The target was a DUF1844 domain-containing protein from Methylosinus.

Target sequence: MSAKEPIEEDITQTTASFALYSAYRLIVVVALAGIPLDESRLRDLETEALIDAAEVMEDMRPKASREAISSGLSVARELFEKYRSWRNSA

Starting nanobody, numbered sequentially along the chain: QVQLQESGGGLVEAGGSLRLSCLGSGLISSILGMGWFRQAPGKEREFVASIILSIGITNYADSVKGRFTISRDNAKNTVYLQMSSLKPEDTAVYYCAGFLGSGETVWGQGTQVTVSS

Here is the predicted structure of the unmutated complex.
Amino acid sequence: MSAKEPIEEDITQTTASFALYSAYRLIVVVALAGIPLDESRLRDLETEALIDAAEVMEDMRPKASREAISSGLSVARELFEKYRSWRNSA
Amino acid sequence: QVQLQESGGGLVEAGGSLRLSCLGSGLISSILGMGWFRQAPGKEREFVASIILSIGITNYADSVKGRFTISRDNAKNTVYLQMSSLKPEDTAVYYCAGFLGSGETVWGQGTQVTVSS
């Protein structure tokens, strides 16, 4: 008999991937819209990307554990923090 | 497929106001941002205003700041350009643009705005 639930690592990785993809799409559109990104707007984009990823995961994987989704959001959040740190070192 | 349709253009006296509308249809969930551009005869198309639909941040060309306001009504799939204190140099065909996460831009057909002195 196979497992009743998805593998936690798979859910974590999928959630992080959606968040990063959502952030990428927003950054592209912000550039097309001619909107300069300051720190405040970058945080707004990050927040929207994390919300979008959580909503997508709840819709597509309704049996996924909340802990695995939260872990994936944390992975994405760490990458966003590293990006902001490197950007600010200029 | 995404289709954009502008409306609300027309003839207006200097100092007057108009509200342009841009209605989206089709696969509208693919549009993440929208903008307004304009093209006067013999000139290149120029940026007017833009908005990111999910978070509401906006940008304006310097020439329209304080006079034009972009806004959205997500329930109606519509973006507006409220134009006030209109000047003859605002005369142009106004185009709605939709910005997709793919990097593509979708354009409407344009609506004429003519400001008479």

All structures and binding outcomes were computed from predicted complexes rather than measured.

## Design 1

In terms of predicted binding, Ser102→Tyr + Thr105→Val was a large step backward from the template (the best design so far, initially the starting nanobody). In CDR3, Ser102 had made no steady contact and Thr105 had only grazed target Leu32. The variant could not be placed reliably, which these sparse contacts did not explain.

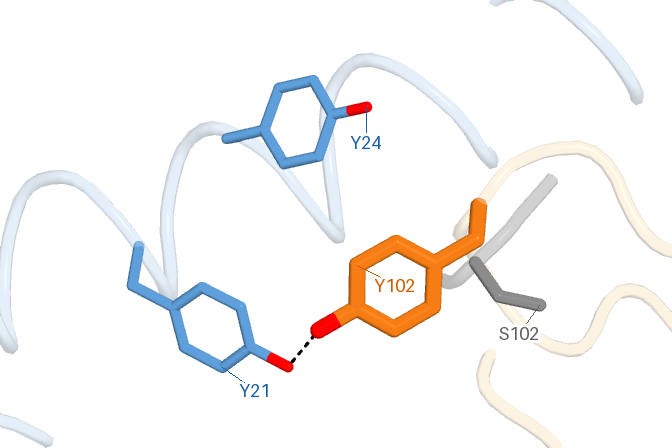
Ser102→Tyr near target Tyr21 and Tyr24, with the old side chain in gray, the new one in orange and target residues in blue. Only one of the repeated predictions is pictured each time, with dashes for its possible hydrogen bonds; the text follows the consensus of the predictions, so the two can differ.

## Design 2

The modeled complex suggested that Ile57→Arg + Thr105→Asn greatly loosened binding, and the template was kept. Ile57 in CDR2 had packed against target Ile35 and Arg41. An arginine there might have been repelled by Arg41, but no dependable pose emerged, and the swap at 105 could also have contributed.

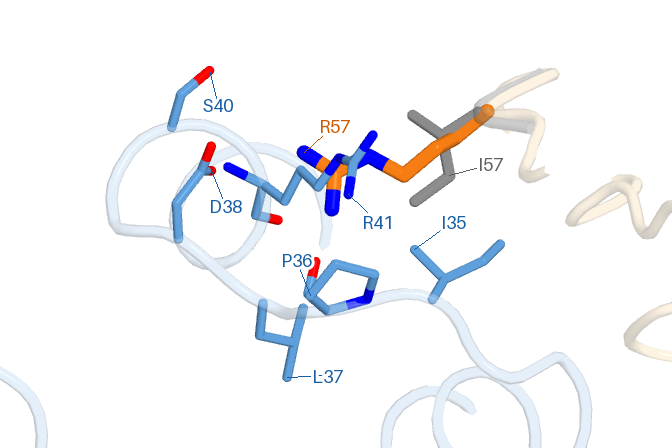
Ile57→Arg, laid onto the template's pose, near target Ile35 and Arg41.

## Design 3

The Leu32→Glu + Ile52→Trp variant was predicted to bind far more weakly than the template and was set aside. Binder Leu32 in CDR1 had rested on target Arg25 and Val29, and Ile52 in CDR2 on target Val29, Val30 and Ile35. A charge and a bulky ring may have suited this largely hydrophobic patch poorly, although no convincing complex was available to show it.

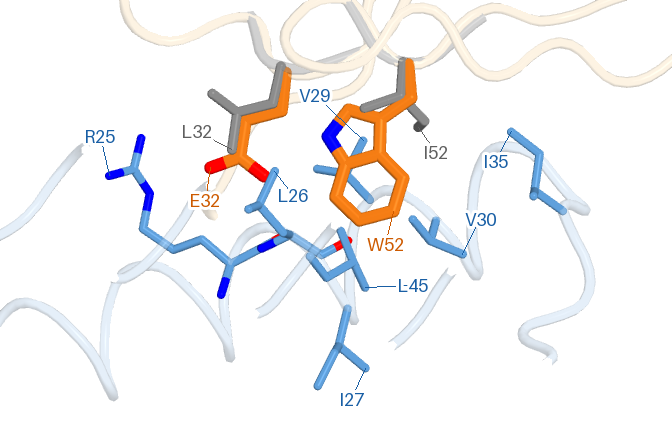
Leu32→Glu + Ile52→Trp, laid onto the template's pose, near target Arg25, Val29, Val30 and Ile35.

## Design 4

Our model suggested that Ile52→Val + Gly101→Val severely hindered recognition of the target, so neither swap was retained. Gly101 in CDR3 had lightly touched target Arg25, Val28 and Val29, and the variant had no well-defined pose. Valine at 52 removed only a methyl group, whereas at 101 it may have crowded the target helix or strained the loop.

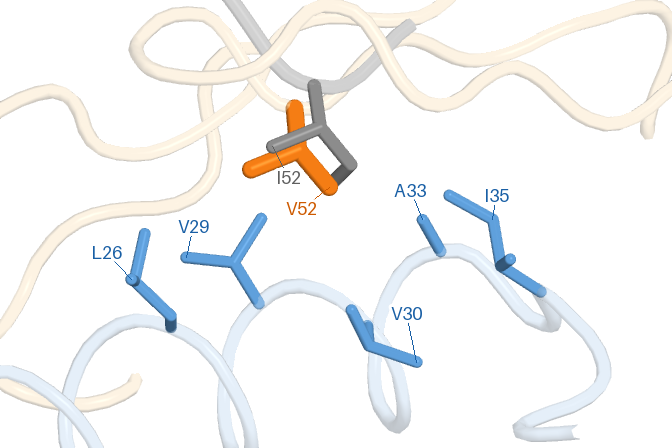
Ile52→Val near target Val29, Val30 and Ile35.

## Design 5

When introduced into the template, Ser50→Ala + Ile52→Thr sharply impaired predicted binding and was dropped. Ser50 in CDR2 had packed on target Ala33 and hydrogen-bonded to its backbone. Alanine lacked that hydroxyl, while threonine brought one to a hydrophobic contact. Either could have accounted for the uncertain placement.

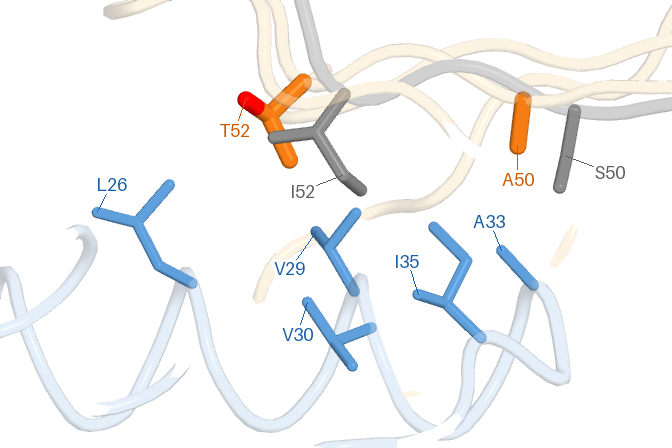
Ser50→Ala + Ile52→Thr near target Val29, Val30, Ala33 and Ile35.

## Design 6

Ser54→Arg + Phe99→Tyr was a predicted gain for binding and became the template. In CDR2, Ser54 had simply packed against target Glu48; arginine kept that contact and added salt bridges to target Glu48 and Glu55. In CDR3, Tyr99 covered target Val29, Leu32 and Ala33, as phenylalanine had. Charge pairing with the acidic helix was a plausible source of the gain, though the swaps were not tested separately.

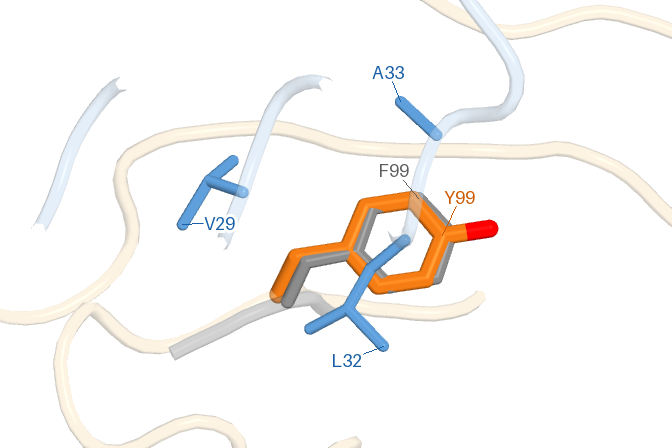
Phe99→Tyr against target Val29, Leu32 and Ala33.

## Design 7

For predicted binding, Ser50→Thr + Thr58→Ser was a major setback, and the template stood. Thr58 in CDR2 had only brushed target Ile35 and Arg41. Threonine at 50 preserved a hydroxyl, but its extra methyl may have fitted poorly against target Ala33. The pose was too uncertain to confirm this.

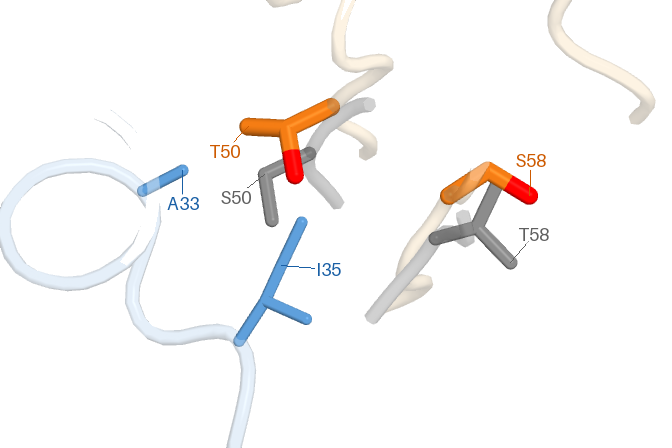
Ser50→Thr + Thr58→Ser near target Ala33 and Ile35.

## Design 8

Modeling indicated that Leu32→Arg + Arg54→Phe loosened binding considerably, and the pair was discarded. No reliable complex was obtained. Phenylalanine could not form the salt bridges to target Glu48 and Glu55, and arginine at binder position 32 would have put a positive charge beside target Arg25.

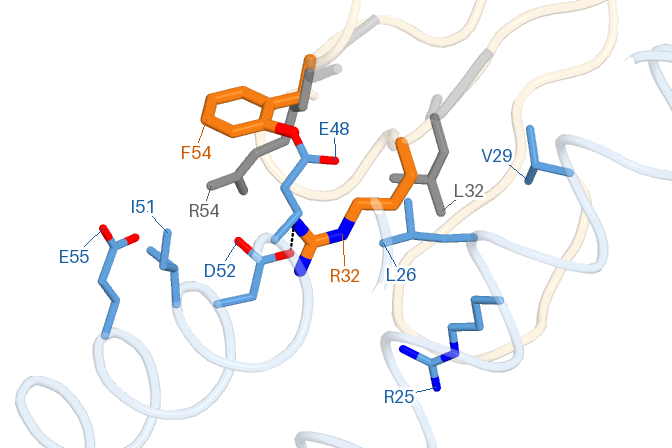
Leu32→Arg + Arg54→Phe near target Arg25, Val29, Glu48 and Glu55.

## Design 9

Against the template, the Gly33→Tyr + Arg54→Lys variant was expected to bind much more weakly and was not pursued. Gly33 in CDR1 had made slight contact with target Val29, perhaps leaving no room for a ring. Lysine kept the charge at 54 but with less reach and fewer hydrogen-bond donors. Without a trustworthy pose, neither explanation could be checked.

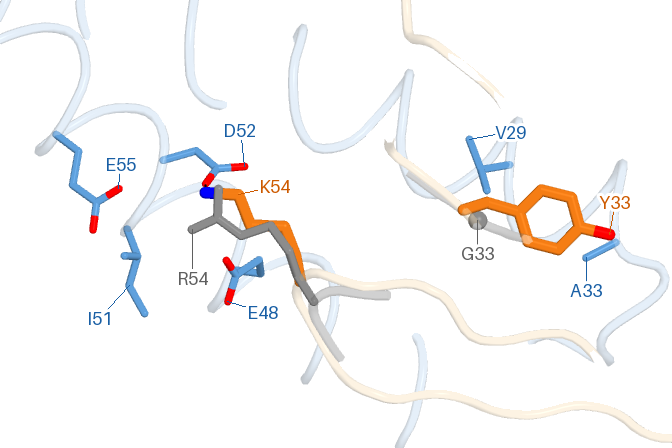
Gly33→Tyr + Arg54→Lys near target Val29, Ala33, Glu48 and Glu55.

## Design 10

Our model suggested that Ser50→Thr + Gly101→Glu strongly hindered recognition, leaving the template unchanged. Glutamate might have paired with target Arg25, which Gly101 had skimmed along with Val29, but the binder found no settled position. Both swaps added bulk where small residues had lain close to the target.

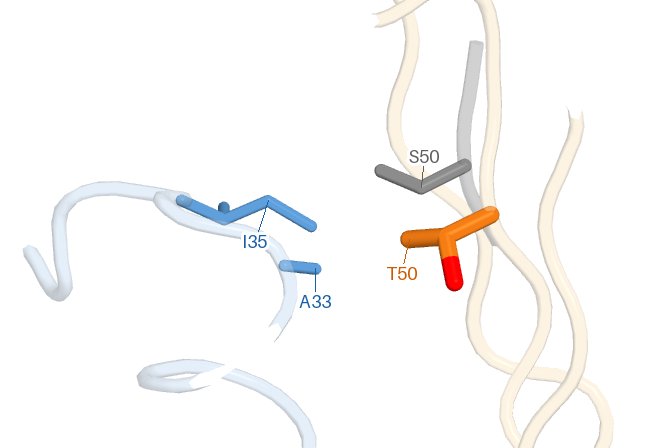
Ser50→Thr near target Ala33 and Ile35.

## Design 11

Once introduced, Ser50→Gly + Thr105→Ser greatly impaired modeled binding and was not carried forward. Glycine removed the side chain that had engaged target Ala33, and no credible pose remained. Smaller and larger replacements for Ser50 had now both fared badly, suggesting a precise fit, although each came with a second swap.

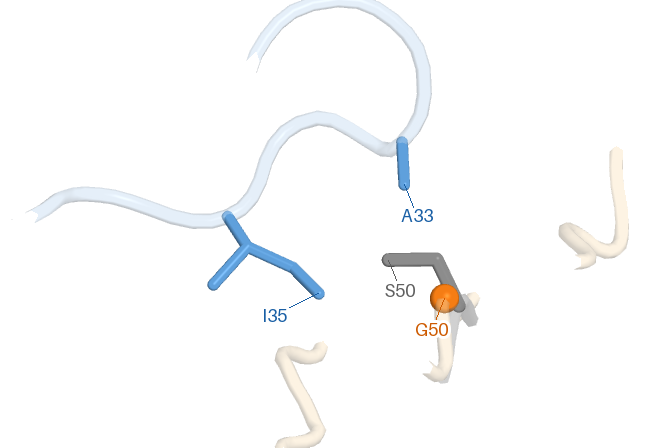
Ser50→Gly near target Ala33 and Ile35.

## Design 12

Arg54→Ser + Thr105→Ser was a large predicted loss for binding, and the template was retained. Serine gave up the salt bridges to target Glu48 and Glu55, and the complex could not be modeled with confidence. Because the starting nanobody had formed an interface with Ser54, Thr105 may have mattered more than its faint contact with target Leu32 implied.

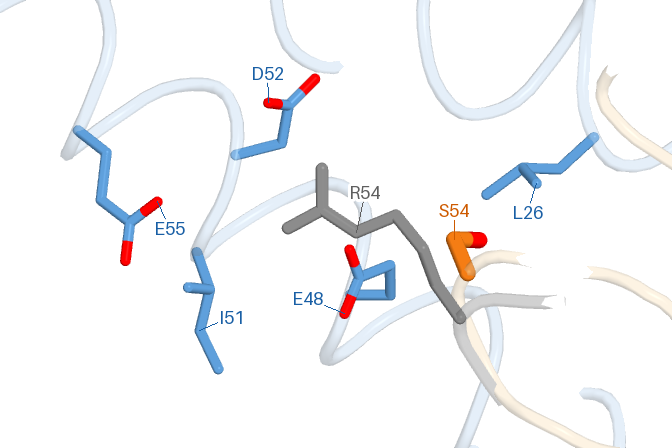
Arg54→Ser near target Glu48, Asp52 and Glu55.

## Design 13

In terms of predicted binding, Ile55→Leu + Leu100→Arg was an improvement, and it was adopted as the template. In CDR2, Ile55 had packed on target Asp44, Leu45 and Glu48; leucine kept only the latter two. In CDR3, Arg100 grazed target Val28 as well as the Val29 and Leu32 that leucine had touched. These small shifts did not clearly explain the gain.

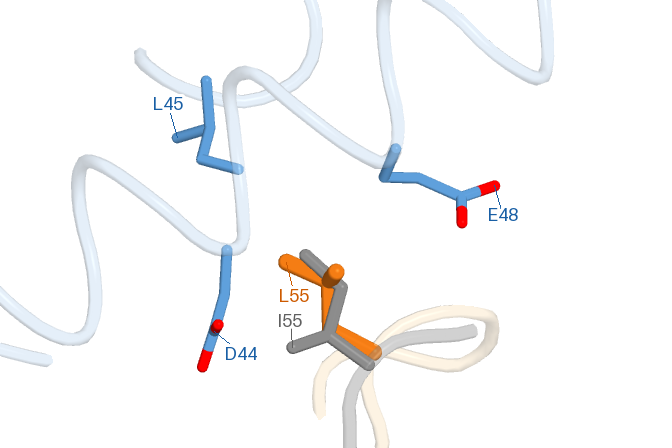
Ile55→Leu near target Asp44, Leu45 and Glu48.

## Design 14

The model suggested that Arg54→Ile + Tyr99→Arg loosened binding drastically, so the template was kept. No dependable pose was found. Isoleucine offered no charge to the target's glutamates, while arginine replaced an aromatic ring that had covered target Val29, Leu32 and Ala33. Both plausibly mismatched their surroundings.

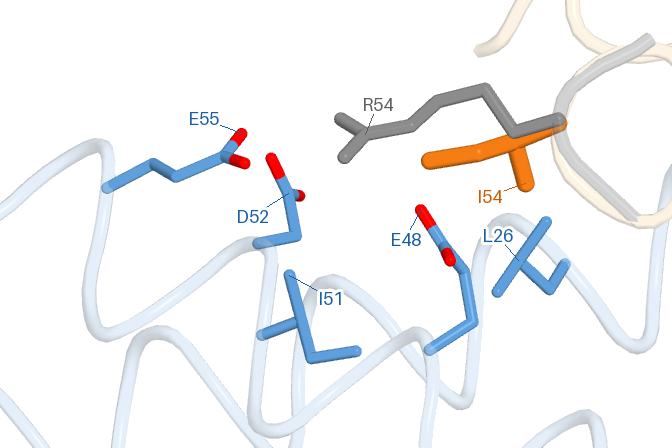
Arg54→Ile, laid onto the template's pose, near target Glu48, Asp52 and Glu55.

## Design 15

The Leu32→Trp + Ile52→Val variant was predicted to bind more tightly than the template and replaced it. Trp32 kept leucine's contacts with target Arg25 and Val29 and extended to target Ser22, Leu26 and Asp52. Val52 held target Val29 and Val30 but lost Ile35, and binder Arg54 gained packing on target Leu26.

The broad indole ring probably covered more of the helical surface, perhaps accommodated by the smaller valine. Ile52→Val had also appeared in design 4, so its poor result there may have reflected Gly101→Val or the different background.

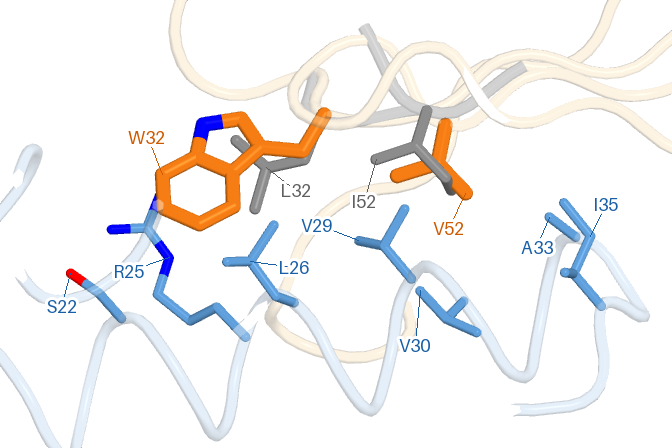
Leu32→Trp + Ile52→Val near target Ser22, Arg25, Leu26, Val29 and Val30.

## Design 16

Our model suggested that Arg100→Ser + Gly101→Ala hindered recognition, and the template stayed. Of arginine's light contacts with target Val28, Val29 and Leu32, serine kept only Val29. Ala101 packed on target Arg25, whereas glycine had skimmed target Tyr24, Arg25, Val28 and Val29. Binder Trp32 also lost target Ser22, and Tyr99 lost target Val29, suggesting that the swaps had nudged the binder off its neighboring contacts.

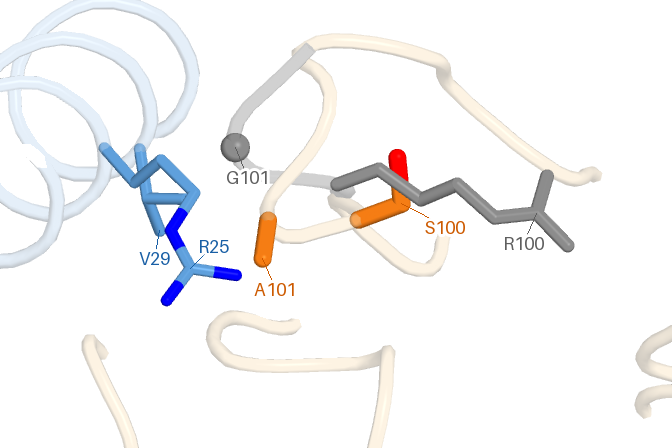
Arg100→Ser + Gly101→Ala near target Arg25 and Val29.

## Design 17

When introduced into the template, Asn59→Arg + Tyr99→Arg severely impaired predicted binding and was not retained. Asn59 in CDR2 had hydrogen-bonded to the backbone of target Gly34 and packed on Ile35. Arginine may have been too long for that contact, and the ring at 99 was again removed. The binder could not be positioned reliably.

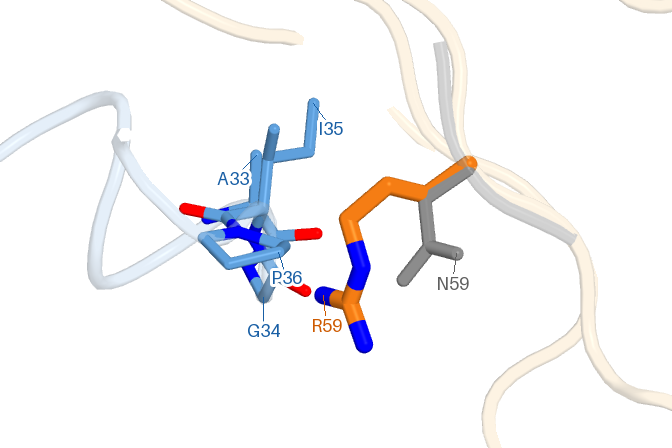
Asn59→Arg, laid onto the template's pose, near target Gly34 and Ile35.

## Final design and target preferences

Design 15 was the best overall, with a confidently modeled interface and far better predicted binding than the starting nanobody. It carried Leu32→Trp + Ile52→Val + Ser54→Arg + Ile55→Leu + Phe99→Tyr + Leu100→Arg.

Final sequence: QVQLQESGGGLVEAGGSLRLSCLGSGLISSIWGMGWFRQAPGKEREFVASIVLRLGITNYADSVKGRFTISRDNAKNTVYLQMSSLKPEDTAVYYCAGYRGSGETVWGQGTQVTVSS

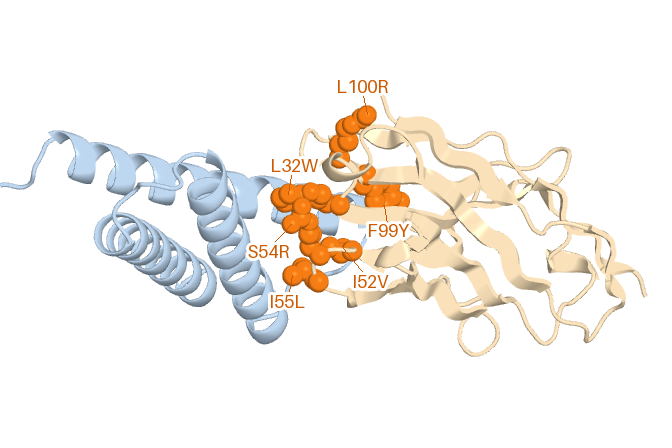
The final complex, with the target in pale blue, the binder in pale orange and side chains that differ from the start as orange spheres.

Because all swaps came in pairs, individual preferences remained inferences. The predictions favored hydrophobic coverage of the target helix around Val29: tryptophan at binder position 32, a compact aliphatic residue at 52 and an aromatic ring at 99. They favored arginine at 54, which in the final complex formed salt bridges with target Glu48 and Asp52. Alongside it, binder Leu55 packed on target Leu45 and Glu48, and Ile57 on target Ile35. Short polar side chains, Ser50 and Asn59, suited the backbone of target Ala33 and Gly34.

The predictions argued against charged residues at binder positions 32, 57, 59 and 99, tryptophan or threonine at 52, and bulk at Gly33 or Gly101. They also favored leaving Ser50, Arg54 and Thr105 in place, since even conservative replacements appeared only in designs predicted to bind far more weakly.